Substitutions in a nanobody designed against a phosphotyrosine protein phosphatase I domain-containing protein

The target was a phosphotyrosine protein phosphatase I domain-containing protein from Candidatus Cloacimonas sp.

Target sequence: MKKVLIICTGNSCRSIMAEAIINHFLKKQWQAFSAGTHPSHVHPYAIKALQELGTEVQGLRSKSISEFWDSEDLDLVVTVCDSAKENCPIFHKPIPRVHMSFEDPVRYGALDFEEAMQGFRKVRADIVARLLPMLQAYEH

Starting nanobody, numbered sequentially: EVQLVESGGGLVQAGGSLGLSCSASGLTSSILQTGWYRQAPGKQREFVARIFIDGSTDYADTVKGRFTISRDNAKNTVYLQMNSLKPEDTAVYYCSSLTIFADDYWGQGTLVTVSS

Co-folded model of the target and the binder:
């Protein structure tokens, strides 16, 4: 089983959703973690979007990349926003990196609940459609 | 946008075997998992088995070791091989797929009757 770290800025939406989705749908091949360059809080609409897929949401938390500095067993790092790509530090050991940008769903958070959820669902679907096939096809 | 058609149901003697098929059409590339559920008369629908896009599988405890779920991606078809059938396996069996949009699609069901 391979280990992947998904990095965004706040670790509130995109990387949180990616962690849960990978651990639910690709559990044969991957164990996923997520972190932020400036961690904040897990967004409640990200949680609701994950619950709609039946994914486990217990234990999800926003956390700093610093929790992974000394990791020796990560096989892949994925940055999911442009700020994280630019600000992701070099880990102690060389780890392959991939960049796959997704829209920040926080922009939808000021909308009425149903409209906001449509935005979060759109970003969730983009994560599923693009990130999962890349990981499934990942050789190593 | 996904359509599911079950087939393979019928009458079988206790201890026998039966294979079910779930054929998918439409936007099949959007499917994340496909599962089988069953509902006996007067009971709630219950989970039987599911297969995820990575090929990993889950089974209800009541069917482990007797039922096997598998998938043929070229045919967009998911199978449920049911062995060592018991009268309590009598139910309408439904195929269900979850898509990347979190939509659940269901077939219309196929009846399996296990006689003693």
């Amino acid at each position: 089983m391979k280990k992947v770290l998904i990095i965004c800025t706040g670790n509130s939406c995109r990387s949180i959703m990616a962690e849960a989705i990978i651990n639910h749908f690709l559990k044969k091949q991957w164990q996923a973690f997520s972190a932020g360059t400036h961690p904040s809080h897990v967004h409640p609409y990200a949680i609701k979007a994950l619950q709609e897929l039946g994914t486990e949401v217990q234990g999800l938390r926003s956390k700093s990349i610093s929790e992974f500095w000394d990791s020796e067993d990560l096989d892949l790092v994925v940055t999911v926003c442009d700020s994280a790509k630019e600000n992701c530090p070099i880990f102690h050991k060389p780890i392959p990196r991939v960049h796959m940008s997704f829209e920040d769903p926080v922009r939808y958070g000021a909308l009425d609940f149903e409209e906001a959820m449509q935005g979060f669902r759109k970003v969730r679907a983009d994560i599923v459609a693009r990130l999962l096939p890349m990981l499934q096809a990942y050789e190593h | 946008e996904v359509q599911l058609v079950e087939s393979g149901g019928g009458l079988v003697q206790a201890g026998g075997s039966l294979g079910l098929s779930c054929s998918a059409s439409g936007l099949t590339s959007s499917i994340l998992q496909t599962g089988w559920y069953r509902q006996a008369p007067g009971k709630q629908r219950e989970f039987v088995a599911r297969i995820f896009i990575d090929g990993s599988t889950d089974y209800a405890d009541t069917v482990k070791g007797r039922f096997t779920i598998s998938r043929d991606n070229a045919k967009n078809t998911v199978y449920l091989q049911m062995n060592s059938l018991k009268p309590e396996d009598t139910a309408v069996y439904y195929c269900s797929s979850l898509t990347i949009f979190a939509d659940d699609y269901w077939g219309q069901g196929t009846l399996v009757t296990v006689s003693s």

All structures and effects on binding described here were computed, not measured in a laboratory.

Predicted affinity for the first design, F52L, rose above that of the starting nanobody. In CDR2, Phe52 had rested against target His24, Phe25 and Lys27, and leucine retained the histidine and phenylalanine. Binder Ile53 and Asp54 also reached Phe25, while Leu98 left it, suggesting that the smaller side chain let CDR2 settle closer. This design became the reference.

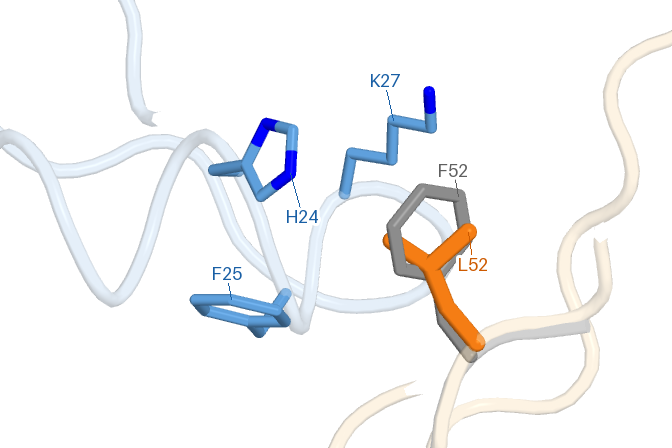
F52L beside target His24, Phe25 and Lys27, with the old side chain in gray, the new in orange and target residues in blue. Each close-up shows one of several predicted models, with close polar atoms joined by dashes; some don't hold up in repeat predictions, and the text doesn't count them.

L32I+F101D was predicted to be highly unfavorable for binding. Leu32 in CDR1 had lain against target Phe25 and Val128, while Phe101 in CDR3 had covered Ala125 and hydrogen-bonded to Arg124 through its backbone. No reliable complex emerged, and either the altered branching or the new charge could have been responsible.

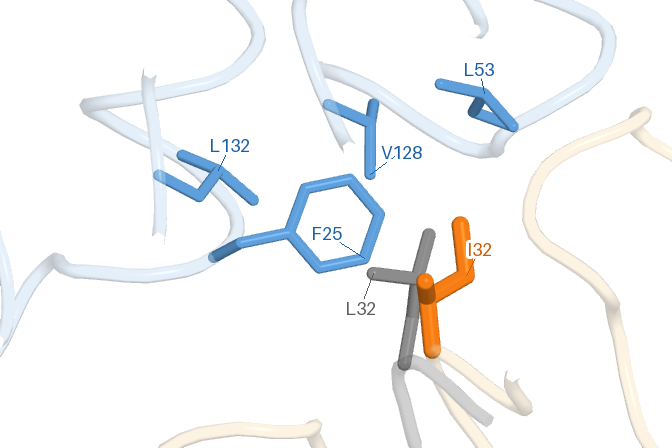
L32I with target Phe25, Leu53, Val128 and Leu132.

As a result of S56W, computed affinity decreased sharply. Ser56 in CDR2 had sat against target Lys27 and Lys28. The variant could not be placed with confidence, perhaps because an indole was too bulky for that loop.

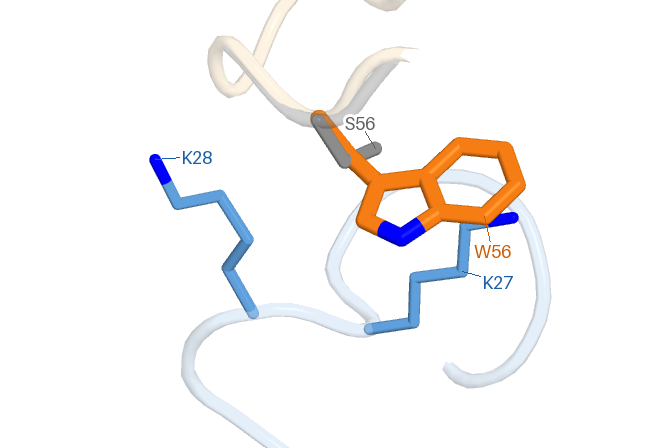
S56W, overlaid on the reference pose, with target Lys27 and Lys28.

In the model, F101M appeared to leave the binder worse at binding the target. Methionine still touched target Ala125, but the backbone hydrogen bond to Arg124 disappeared, as did the contact of binder Ala102 with target Glu52. A flexible chain may have supported CDR3 less well than a ring.

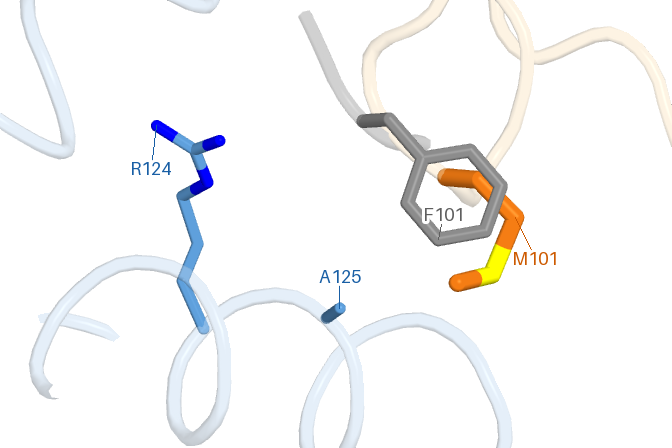
F101M with target Arg124 and Ala125.

In silico, the affinity of L32R fell far below that of the reference. No credible pose remained, probably because a long, charged side chain had replaced leucine against the nonpolar target residues Phe25 and Val128.

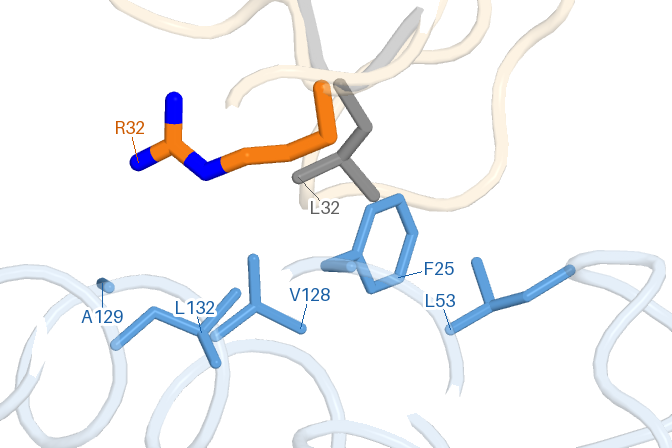
L32R with target Phe25, Leu53, Val128 and Leu132.

Introducing L52Y+S56G brought a decline in predicted binding. Tyrosine restored the contact with target Lys27 that phenylalanine had made, whereas glycine lost Lys27 and only grazed Lys28. Binder Ile53 and Asp54 left Phe25, the former reaching Leu132 and Gln136 and the latter bonding to the Gln29 backbone, and the Arg124 hydrogen bond was lost. This partly reversed the changes seen with F52L, although the effects of tyrosine and glycine could not be separated.

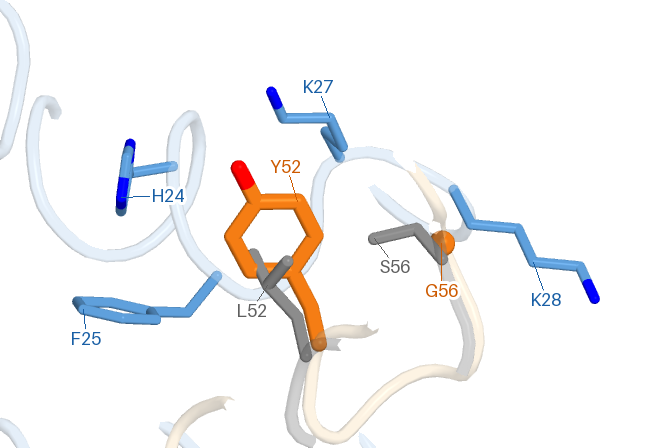
L52Y+S56G with target His24, Phe25, Lys27 and Lys28.

Predicted affinity for A102V dropped steeply. Ala102 in CDR3 had fitted against the helical target residues Glu52 and Leu53. With valine there was no dependable pose, implying little room beyond a methyl group.

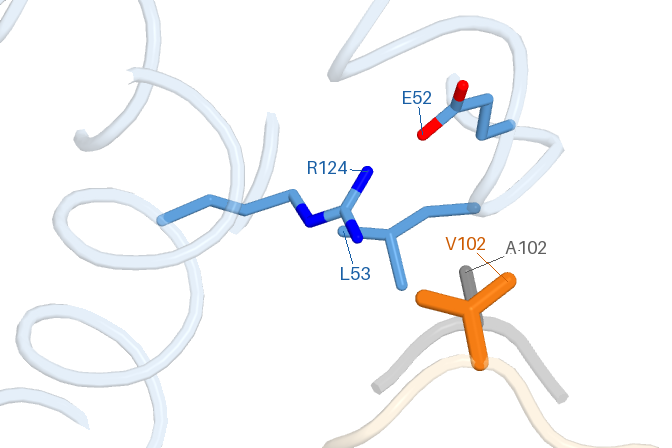
A102V with target Glu52, Leu53 and Arg124.

A102W was likewise very unfavorable for modelled binding. Tryptophan in place of the same alanine yielded no trustworthy complex, consistent with crowding against target Glu52 and Leu53.

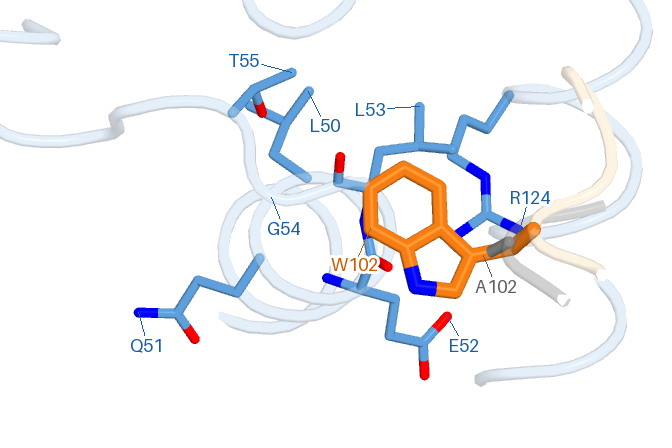
A102W, overlaid on the reference pose, with target Glu52, Leu53, Arg124 and nearby residues.

With I53W, expected affinity decreased. Binder Ile53 had touched target Phe25 and Leu26. Tryptophan kept Leu26 and extended to Leu132, Pro133 and Gln136, but gave up Phe25, and the Arg124 hydrogen bond was lost. The broader contact apparently did not compensate for those changes.

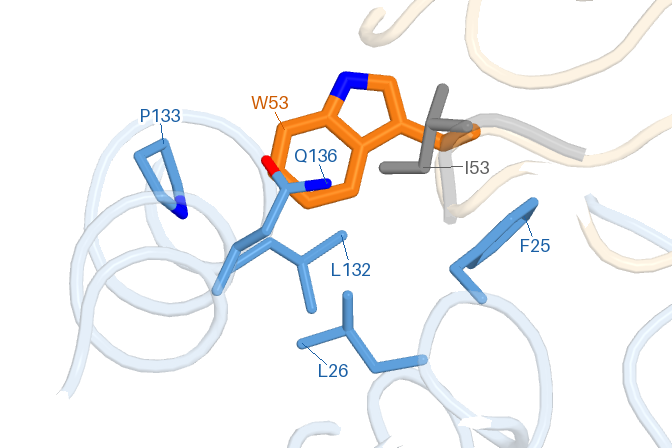
I53W with target Phe25, Leu26, Leu132, Pro133 and Gln136.

D54Q appeared in the model to make the nanobody a much poorer binder. Asp54 in CDR2 had nestled against target Phe25, Leu26 and Lys28 while hydrogen-bonding to the backbone of Lys27 and Lys28. Glutamine gave no convincing pose and may have been too long for so close an approach.

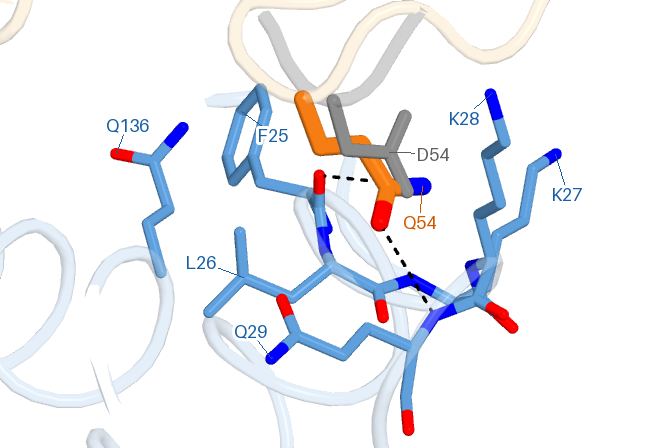
D54Q with target Phe25, Leu26, Lys27 and Lys28.

The computed affinity of I100M+F101Y improved over the reference. In CDR3, methionine kept the contact of Ile100 with target Val128 and added Ala129, while tyrosine stayed on Ala125. Binder Leu32 also gained target Leu53. The backbone hydrogen bond to Arg124 was absent, so it was evidently dispensable. Wider nonpolar packing may explain the gain, but neither substitution could be credited alone. Both entered the reference.

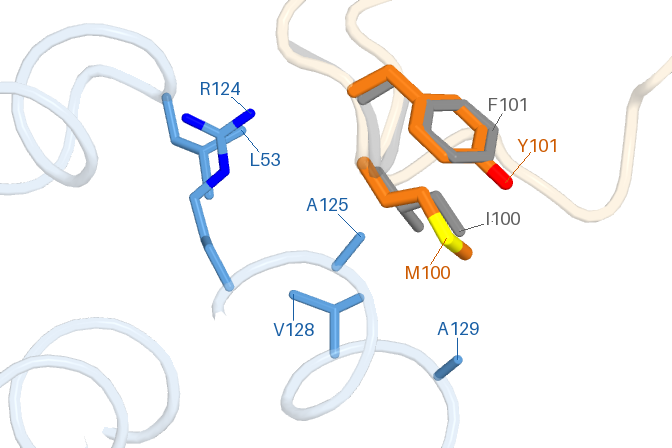
I100M+F101Y with target Leu53, Arg124, Ala125, Val128 and Ala129.

Introducing M100L produced essentially no shift in predicted binding. Leucine kept target Val128 and exchanged Ala129 for Ala125, while binder Leu32 lost target Leu53. This helical surface seemed to accept either hydrophobic side chain, and Met100 was retained.

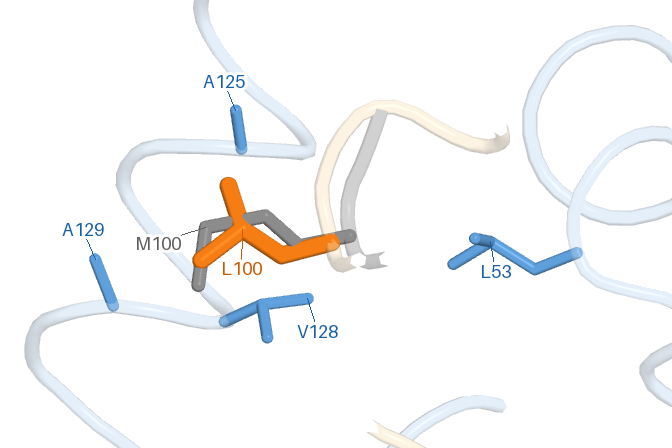
M100L with target Leu53, Ala125, Val128 and Ala129.

Predicted affinity for D104H went up, and the substitution was carried forward. Neither aspartate nor histidine at this CDR3 position touched the target consistently, so the contacts did not explain the gain. An indirect effect on loop shape or charge was possible.

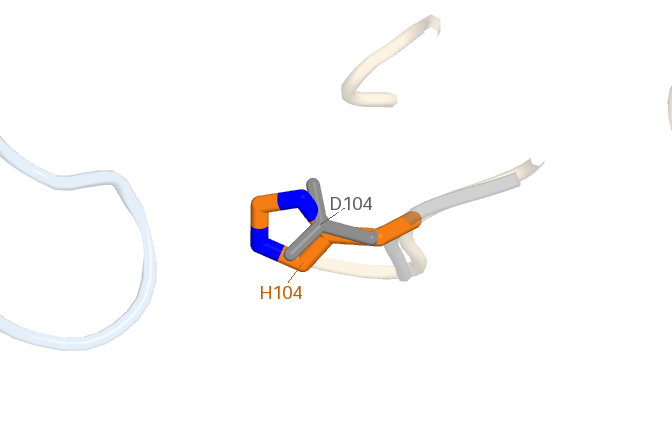
D104H, with no target residue near enough to be drawn.

D54V was strongly unfavorable for computed binding, and the nanobody could no longer be positioned reliably. Valine could not make the side-chain hydrogen bonds available to aspartate, and its branching may have crowded the target around Leu26, Lys27 and Lys28.

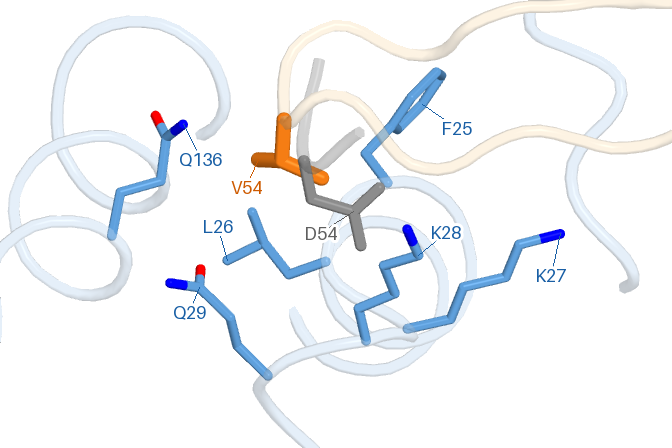
D54V with target Phe25, Leu26, Lys27 and Lys28.

As a result of L52D, modelled affinity decreased. Aspartate formed a salt bridge with target Lys27, but the packing on His24 and Phe25 vanished, along with the salt bridge from binder Asp58 to that same lysine. In effect, nonpolar contact seemed to have been spent merely to relocate an ion pair.

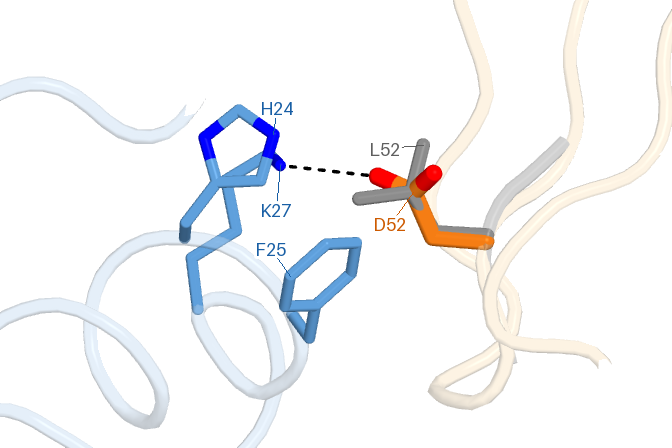
L52D with target His24, Phe25 and Lys27.

In the model, D54G left the nanobody better at binding the target and became the reference. Glycine surrendered the packing of aspartate and its hydrogen bonds to target Lys27 and Lys28, and the Asp58 salt bridge was also lost. Instead, a hydrogen bond formed between the backbones of Gly54 and target Phe25. Together with the glutamine and valine results, this suggested a confined site, or a backbone turn, that tolerated aspartate but suited glycine better.

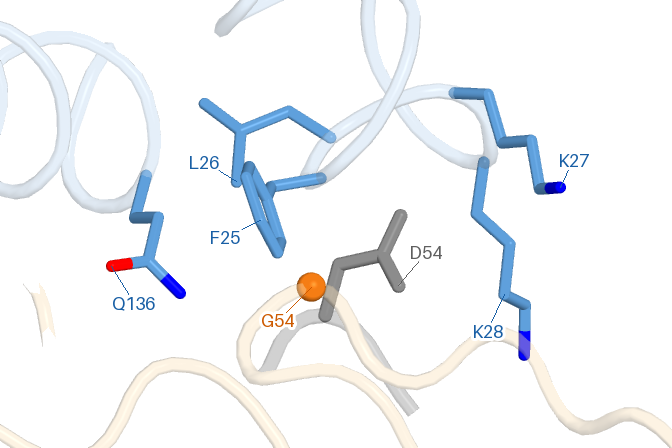
D54G with target Phe25, Leu26, Lys27 and Lys28.

The best design overall carried F52L+D54G+I100M+F101Y+D104H. It had a confidently modelled interface and was predicted to bind far better than the starting nanobody.

Final sequence: EVQLVESGGGLVQAGGSLGLSCSASGLTSSILQTGWYRQAPGKQREFVARILIGGSTDYADTVKGRFTISRDNAKNTVYLQMNSLKPEDTAVYYCSSLTMYADHYWGQGTLVTVSS

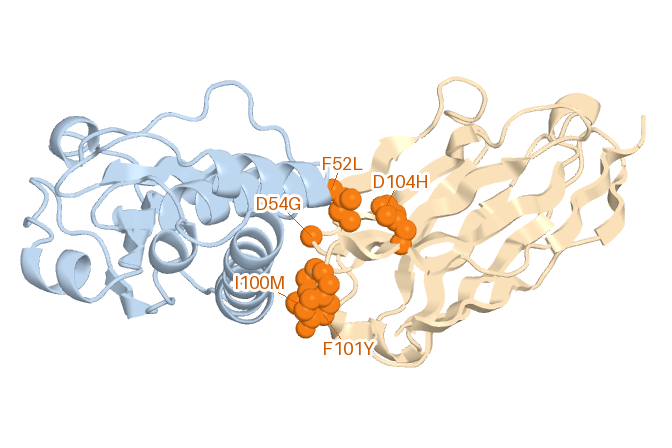
The final complex, with the target in pale blue, the binder in pale orange and side chains differing from the start as orange spheres.

Taken together, the predictions favored nonpolar coverage of target Phe25, Leu53 and Val128, all of which binder Leu32 touched in the final design. In CDR2 they favored leucine at position 52 against His24 and Phe25, isoleucine at 53 with its backbone bonded to Gln136, glycine at 54 against the Phe25 backbone, and a small serine at 56 beside Lys27 and Lys28. In CDR3, where Leu98 rested on target Leu53, they favored methionine or leucine at 100 on Val128, an aromatic ring at 101 on Ala125, and alanine at 102 beside Glu52. Histidine was preferred to aspartate at 104, without steady contact.

The predictions argued against arginine at binder position 32, aspartate at 52, tryptophan at 53 or 56, glutamine or valine at 54, and enlargement of Ala102. Close fit appeared to matter more than added bulk or the polar links to target Lys27 and Arg124.